A nanobody against bacterial Mini-ribonuclease 3

The target was Mini-ribonuclease 3, a small bacterial enzyme of the ribonuclease III family. The site of interest comprised two helical stretches, a short loop and the C-terminal tail, and mixed exposed leucines with charged, mostly acidic side chains.

Target sequence: MRETGHSSADPRLLSPLTLAFLGDAVYELCARQRIVDEGNRPVNEMHRRTVSLVNAGAQSGAFERISELLTDEELAVYKRGRNANASSVPKHADIADYRRATGVEALFGYLYIKGEIDRINQLFELANCAGEG

Starting nanobody: QLQLVESGGGLVQPGGSLRLSCEASGFTVSDNVMGWYRQAPGKQRELVAFIKKSGKTNYADSVKGRFTISRDNAKNTVYLQMNSLRPEDTAIYYCAAIFKSRKTPEYYWGKGTPVTVSS

Co-folded model of the target and the binder:
Amino acid sequence: MRETGHSSADPRLLSPLTLAFLGDAVYELCARQRIVDEGNRPVNEMHRRTVSLVNAGAQSGAFERISELLTDEELAVYKRGRNANASSVPKHADIADYRRATGVEALFGYLYIKGEIDRINQLFELANCAGEG
Amino acid sequence: QLQLVESGGGLVQPGGSLRLSCEASGFTVSDNVMGWYRQAPGKQRELVAFIKKSGKTNYADSVKGRFTISRDNAKNTVYLQMNSLRPEDTAIYYCAAIFKSRKTPEYYWGKGTPVTVSS
């Protein structure tokens, strides 16, 4: 992961879908690092565990856990991603989950470009806690 | 001024229970996200549990089913009930308040209360 997050572009000027494009990779890296930190496993099992953390439903639930913890700036970026027009949505996906996942990815892409790596790790940890109903 | 005062830590045998308290002053606990973190010797501070303004709770996997976060709004106090304690729960436990801001998250930390779980 790039330590500084330096870019020639101001992340506030990037489209939310451009931010989500980058944030998809950032979020997946966090998920994969967590799985690797748990120890060696067959590669197919590591892929299945990764998918369980990064699928649209999981990211939507992750946002619910951290929504009250976001700064106003962070929440605004999330909303821009959630509200962005995507060219397609998977046929069987819950559209609300898909849009919220895009918001999460836009937020992570934004933070990465800003170089806020500690904040990324903190939010990922909080977002992926188990809830008590 | 803002203050978080933790209490209730101590020495306990494996399998035992402790109840940590965090009394807040200078702000209202129910208006904020409140949490417990812990730091074992030589490790980074880690999330244990948090309670949202709505009252909904979330837990680290390592403590789910054994620990319960709660609050008493009348006493402006947050609690951590710790049951079935294990040696790996040994740490300094910190109360935290997370204040929403426009640009920077503001975490306010207590001084911590030590918990030791050993025979």

Residues are numbered sequentially along each chain, without an antibody numbering scheme. All structures and binding effects described here were predicted by computation, and none was measured in the laboratory. Each step was made on, and ranked against, the current lead, meaning the best design up to that point. The first lead was the starting nanobody, which could not be placed reliably on the target.

Step 1. Lys52→Asn + Lys56→Asn + Lys103→Glu was disfavored by the calculation. The mutations removed two positive charges from the binder's CDR2 loop and reversed one in CDR3. Neither design had a dependable pose, so no contact could explain the difference.

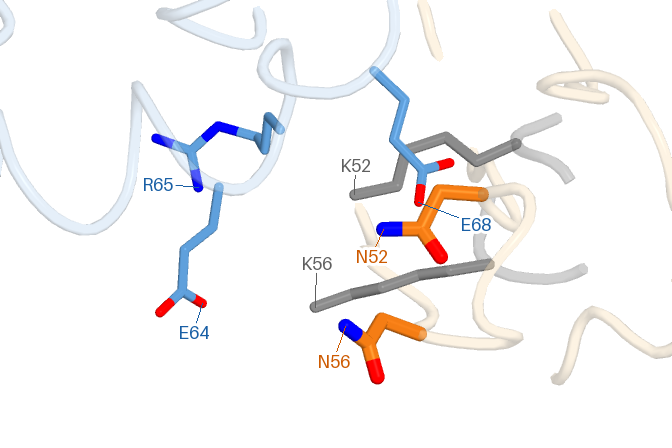
Binder Lys52→Asn and Lys56→Asn near target Glu64, Arg65 and Glu68, with old side chains gray, new ones orange and target residues blue. In every panel, a dashed line is a polar contact in that particular model; only those that persist from model to model count as bonds in the text.

Step 2. With Lys53→Asp + Tyr107→Asn, predicted affinity was lower. The binding geometry remained uncertain. Reversing a positive charge may have been unhelpful against an acidic site, but its effect could not be separated from the loss of the aromatic ring in CDR3.

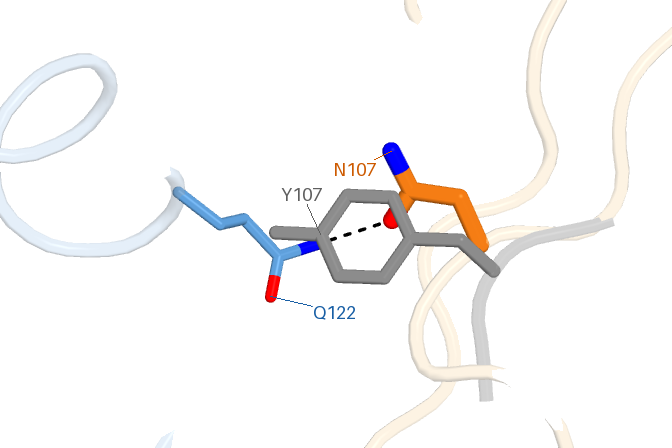
Binder Tyr107→Asn near target Gln122, with the old binder laid onto the new pose.

Step 3. Val33→Met made the nanobody less likely to bind, by the model. A short, branched side chain in CDR1 became longer and more flexible. There was still no settled pose to interpret, and the starting design remained the lead.

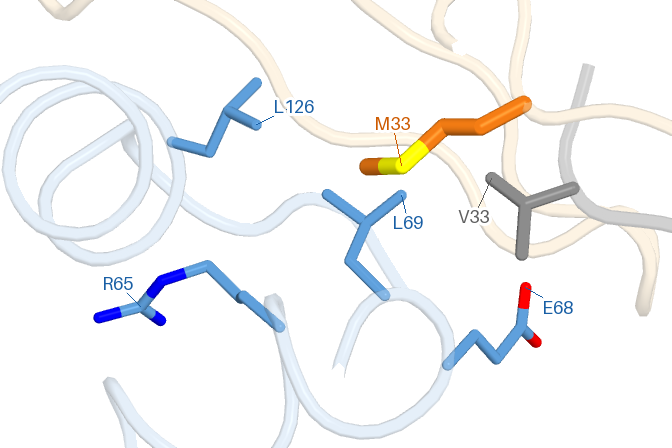
Binder Val33→Met with target Arg65, Glu68, Leu69 and Leu126.

Step 4. Ser101→Gly was expected to enhance affinity, and the variant became the current lead. A defined complex now appeared, with Gly101 of CDR3 lightly touching target Thr71 and Asp72. Since glycine has no side chain, the benefit probably came from making room or from allowing a backbone conformation less accessible to serine.

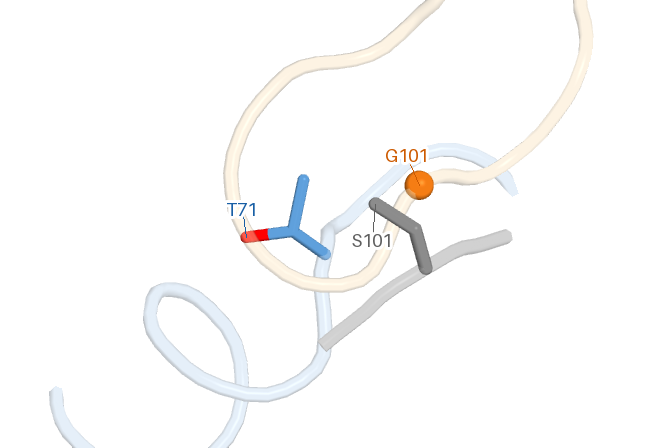
Binder Ser101→Gly beside target Thr71.

Step 5. The calculation disfavored Lys103→Leu. In the lead, this CDR3 lysine lay against target Glu73, whereas the leucine variant could no longer be positioned with confidence. A wholly nonpolar side chain was presumably a poor neighbor for an exposed carboxylate.

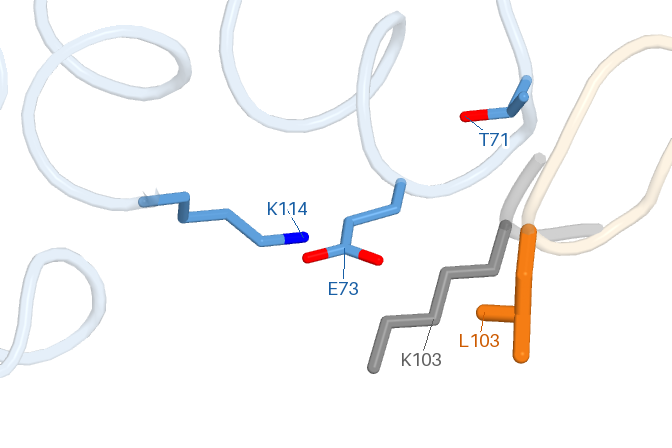
Binder Lys103→Leu with target Thr71, Glu73 and Lys114.

Step 6. Lys103→Thr gave higher predicted affinity and was carried forward. Threonine rested against target Glu73 as lysine had, although binder Lys100 lost its packing against target Thr71. A positive charge was evidently not required at position 103. Taken with the leucine result, this suggested a preference for a compact polar residue.

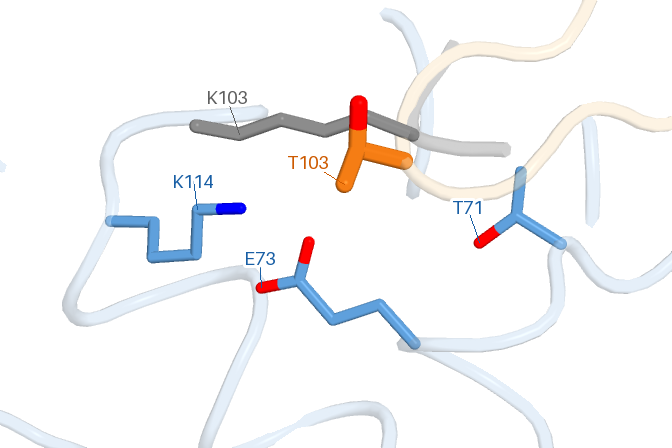
Binder Lys103→Thr with target Thr71, Glu73 and Lys114.

Step 7. Phe50→Trp + Tyr59→Leu + Arg102→Leu was expected to reduce affinity sharply. In the lead's CDR2, Phe50 packed against target Leu126 and Cys129, while Tyr59 made a main-chain hydrogen bond with target Ala130 and lay against Glu132. In CDR3, Arg102 bonded backbone to backbone with target Asp72 and Glu73 and formed a salt bridge with Asp72. With all three regions altered, no reliable pose survived, and the loss could not be assigned to one mutation.

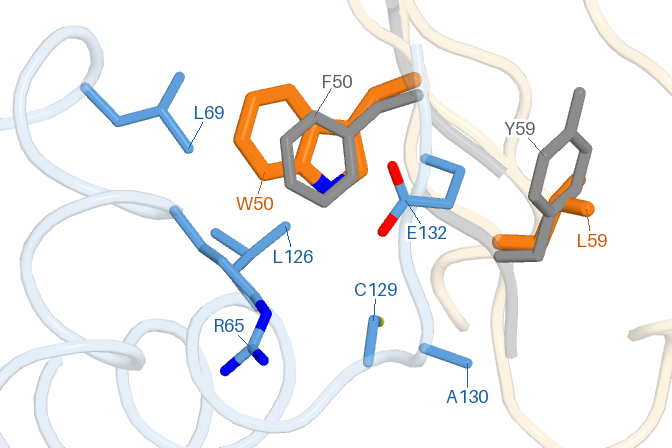
Binder Phe50→Trp and Tyr59→Leu with target Leu126, Cys129, Ala130 and Glu132.

Step 8. Ile98→Tyr + Tyr107→Glu left predicted affinity about the same, and the lead was retained. In CDR3, Tyr98 kept the isoleucine's contact with target Leu69 and also reached Leu126. Binder Glu107 hydrogen-bonded to target Gln122, against which the old tyrosine had packed. The two effects were either small or mutually offsetting.

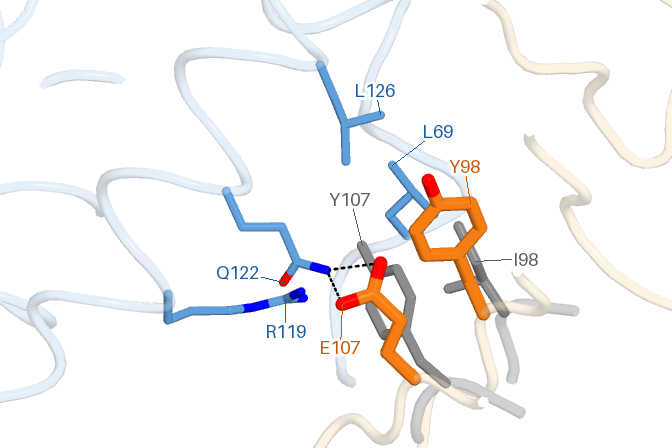
Binder Ile98→Tyr and Tyr107→Glu with target Leu69, Arg119, Gln122 and Leu126.

Step 9. After Phe50→Leu, predicted affinity was lower. The ring's packing against target Leu126 and Cys129 gave way to glancing contact with Leu69 and Leu126. Binder Ser54 gained a hydrogen bond to target Glu68 and binder Asn58 met target Cys129, but framework Lys64 lost its bond to the backbone of target Gly131. Leucine was apparently too small, or insufficiently flat, to cover the hydrophobic patch.

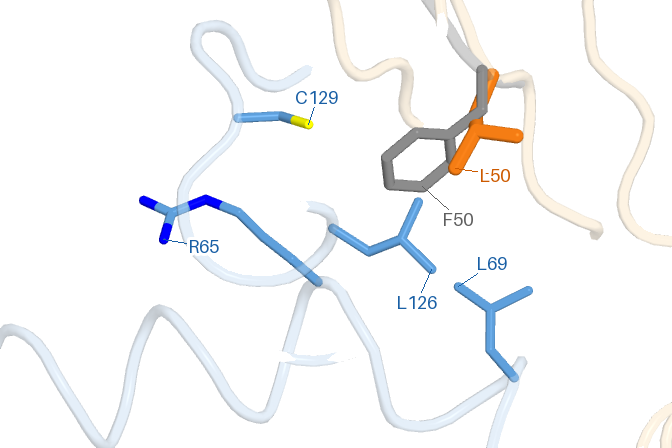
Binder Phe50→Leu with target Arg65, Leu69, Leu126 and Cys129.

Step 10. By the model, Gly101→Asn made binding less likely. In the current lead, the glycine's backbone was hydrogen-bonded to that of target Asp72, and with asparagine the pose became uncertain. Both serine and asparagine had ranked below glycine, consistent with a close backbone approach or a turn that tolerated side chains poorly.

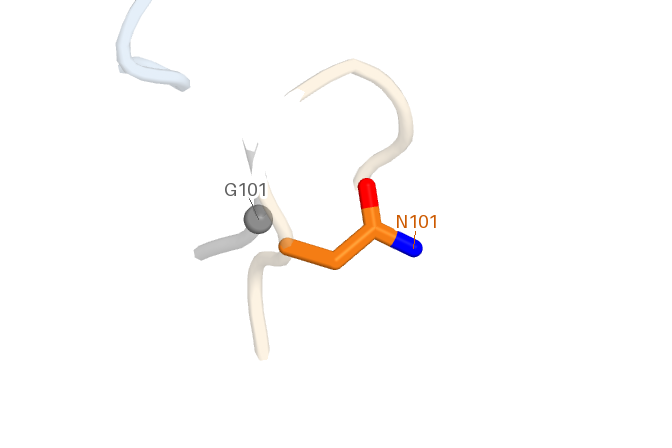
Binder Gly101→Asn, with no target residue near enough to be drawn.

Step 11. Phe50→Ser was strongly disfavored by the calculation. The ring that covered target Leu126 and Cys129 was gone, and no dependable complex remained. A small polar residue cost more than leucine had, which suggested that this position contributed by burying nonpolar surface.

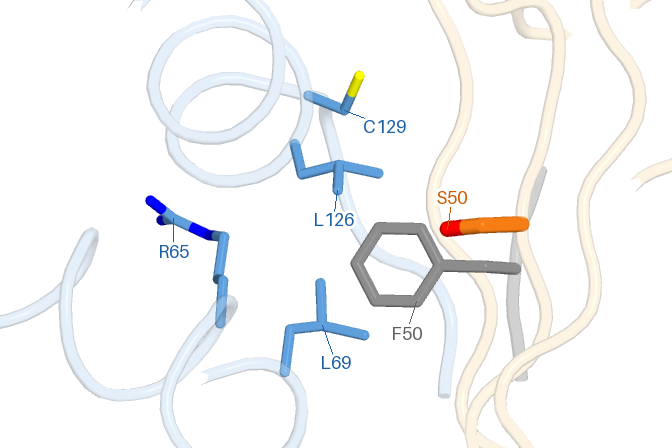
Binder Phe50→Ser with target Arg65, Leu69, Leu126 and Cys129.

Step 12. Arg102→Ser + Tyr107→Arg was expected to reduce affinity. Binder Ser102 only grazed target Arg119 and Gln122, having lost the arginine's bonds to Asp72 and Glu73. Binder Arg107 found no steady partner where tyrosine had met target Gln122. Binder Lys100 and Gly101 also released target Asp72, and framework Lys64 lost its bond to target Gly131. CDR3 seemed to have shifted off the acidic residues, and new packing of binder Ile98 and Lys100 against the target's leucines did not compensate.

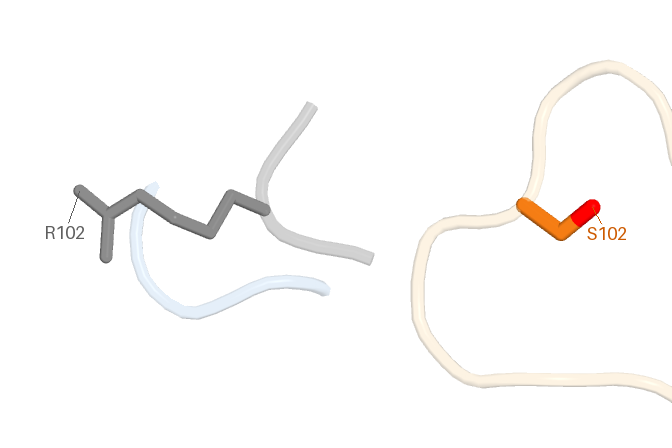
Binder Arg102→Ser, with the old binder laid onto the new pose and no target residue near enough to be drawn.

Step 13. Ile98→Tyr + Pro105→Ala was favored by the calculation and became the current lead. Binder Tyr98 preserved the packing against target Leu69 and added hydrogen bonds to that residue's backbone and to target Arg119. Binder Ala105 only brushed target Thr71 and Arg119, where proline had packed. Elsewhere, binder Lys100 bonded to the backbone of target Leu70 and binder Ser54 to target Glu68, while framework Leu47 lost its packing against target Glu125. Removing proline may have let CDR3 settle differently than in step 8, although neither mutation was tested alone.

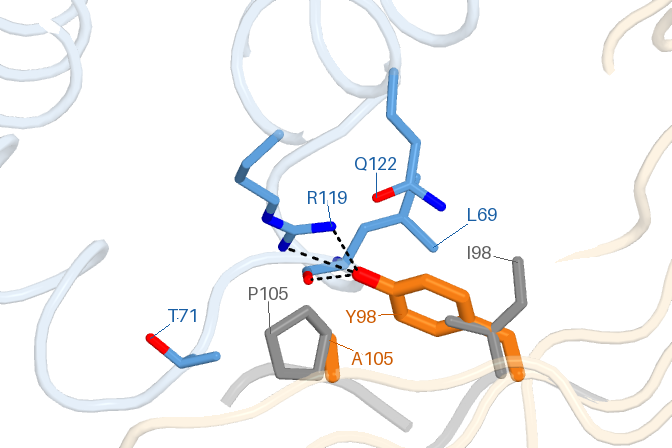
Binder Ile98→Tyr and Pro105→Ala with target Leu69, Thr71, Arg119 and Gln122.

Step 14. Asn58→Arg lowered predicted affinity. The new CDR2 side chain kept the contacts with target Arg65 and Cys129 and reached Gly131, but it brought a positive charge close to that of Arg65. Hydrogen bonds from binder Ser54 to target Glu68 and from binder Thr57 to the backbone of target Glu132 disappeared. Repulsion and added bulk probably outweighed the extra contact.

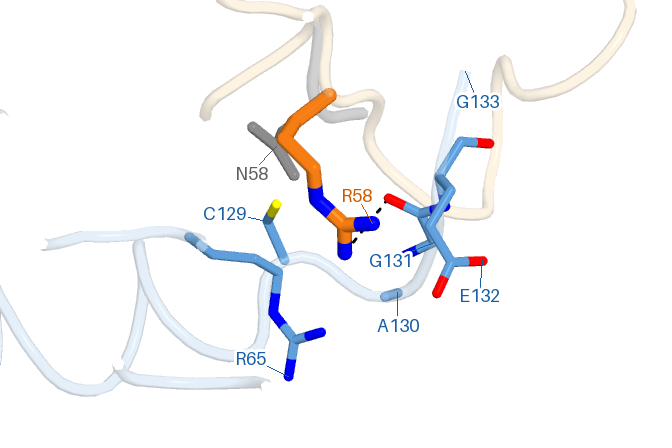
Binder Asn58→Arg with target Arg65 and the tail from Cys129 to Gly133.

Step 15. With Tyr98→Phe + Thr103→Asp + Tyr107→Ser, the nanobody was more likely to bind, by the model, and all three mutations were kept. Binder Phe98 stayed against target Leu69 without the tyrosine's hydrogen bonds, and Ser107 replaced a ring that by now made only marginal contact. Binder Asp103 still lay against target Glu73, despite their like charges. Binder Leu47, Phe50 and Lys100 gained packing against target Glu125, Arg65 and Thr71, respectively, while binder Ser54 lost its bond to target Glu68. The mutated residues' own contacts did not explain the gain, which may have reflected a better overall fit.

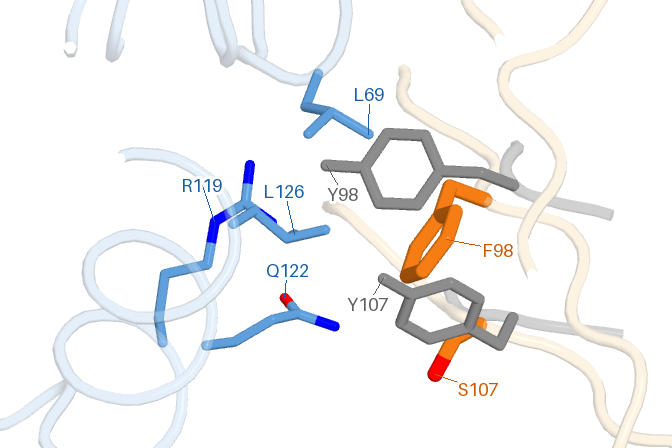
Binder Tyr98→Phe and Tyr107→Ser with target Leu69, Arg119, Gln122 and Leu126.

Step 16. For Ala105→Glu, predicted affinity was far lower. Alanine had made only slight contact with target Thr71 and Arg119, yet its replacement left the binder without a credible pose. Although glutamate could in principle have paired with the arginine, its length or charge seemed incompatible with this part of CDR3.

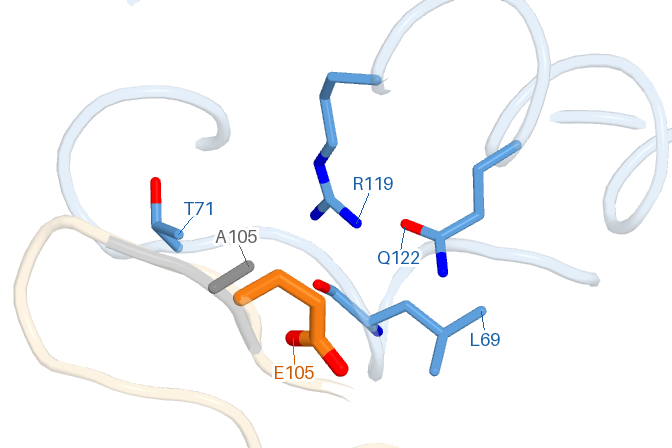
Binder Ala105→Glu with target Leu69, Thr71, Arg119 and Gln122.

Step 17. Lys52→His + Tyr59→Thr was expected to enhance affinity and gave a new lead. Binder Lys52 had bonded to the backbone of target Glu64 and rested on Glu68, whereas histidine packed against target Arg65 and hydrogen-bonded to Glu68. At binder position 59, main-chain pairing moved from target Ala130 to Gly131, whose backbone also bonded to the threonine hydroxyl. Binder Thr57 switched from target Glu132 to Gly133, binder Asn58 bonded to the backbone of target Cys129, and binder Phe50 left target Arg65. The tail appeared to lie along CDR2 in a new register, though neither mutation could be credited separately.

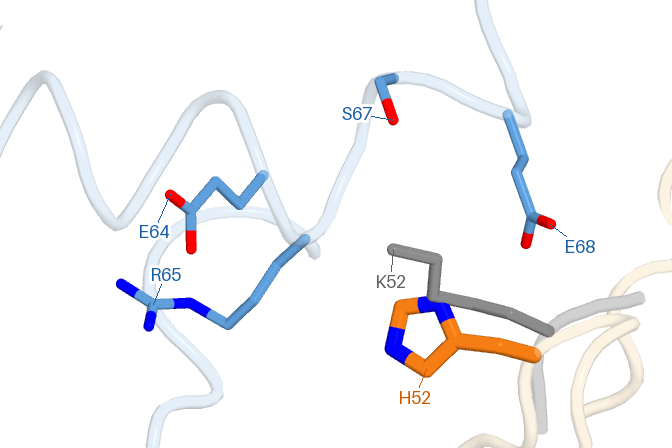
Binder Lys52→His with target Glu64, Arg65, Ser67 and Glu68.

Step 18. Lys53→His + Ser54→Trp + Asn58→Tyr made binding much less likely, by the model. Binder His53 added a hydrogen bond to target Glu68, which Trp54, like the serine before it, scarcely touched. Binder Tyr58 packed against target Arg65 and Gly131 but lost the asparagine's hold on Cys129. Binder Val33 and His52 gained contacts, but the salt bridge between binder Lys100 and target Asp72 was lost. The larger CDR2 residues may together have disturbed the fit as far away as CDR3.

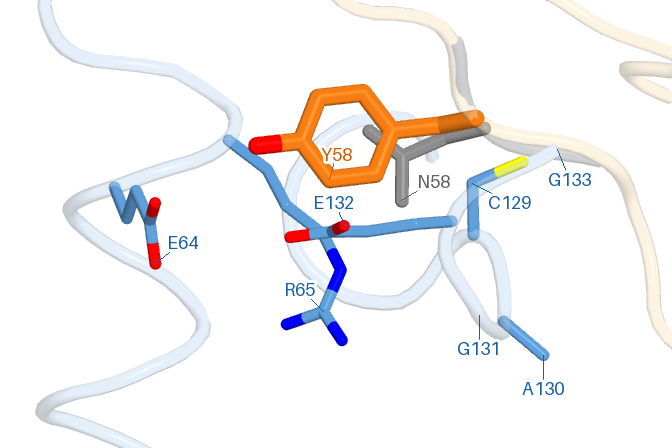
Binder Asn58→Tyr with target Glu64, Arg65 and the tail from Cys129 to Gly133.

The best design of the series was the lead from step 17. It ranked far above the start and had a confidently predicted interface. Its net changes were Lys52→His + Tyr59→Thr + Ile98→Phe + Ser101→Gly + Lys103→Asp + Pro105→Ala + Tyr107→Ser.

Final nanobody: QLQLVESGGGLVQPGGSLRLSCEASGFTVSDNVMGWYRQAPGKQRELVAFIHKSGKTNTADSVKGRFTISRDNAKNTVYLQMNSLRPEDTAIYYCAAFFKGRDTAESYWGKGTPVTVSS

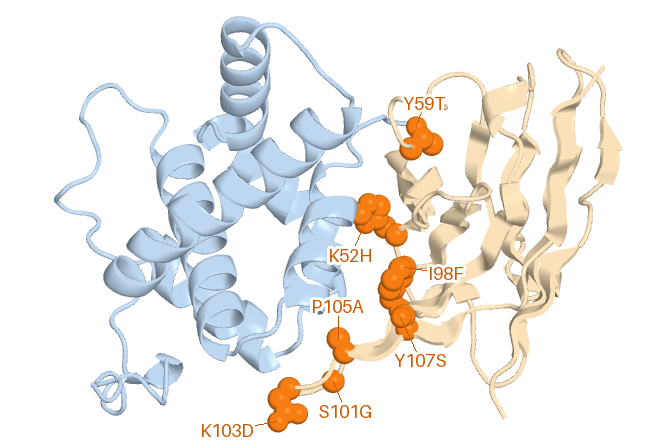
The whole final complex, with the target pale blue, the binder pale orange and side chains that differ from the start shown as orange spheres.

The predictions favored a binder that covered the target's hydrophobic patch of Leu69, Leu126 and Cys129, here with Val33, Leu47, Phe50 and Phe98. The evidence was clearest at binder position 50, where phenylalanine outranked leucine and far outranked serine. An aromatic ring also suited position 98, although it was only tested alongside other mutations.

On either side of this patch, the favored contacts were largely hydrogen bonds to the target's backbone. In CDR3, Lys100 supplied a salt bridge to target Asp72, while Gly101 and Arg102 paired with the main chain around Asp72 and Glu73. Glycine was preferred at binder position 101, and a short polar residue at 103. In CDR2, His52 and Lys53 engaged target Glu68, and the small polar side chains of Thr57, Asn58 and Thr59 held the target's tail.

The calculation disfavored shrinking binder Phe50, adding a side chain at 101, leucine at 103 and glutamate at 105. Variants that replaced binder Arg102, or put a bulky or positive residue at position 58 beside target Arg65, also ranked lower, though among these only Asn58→Arg was tested alone.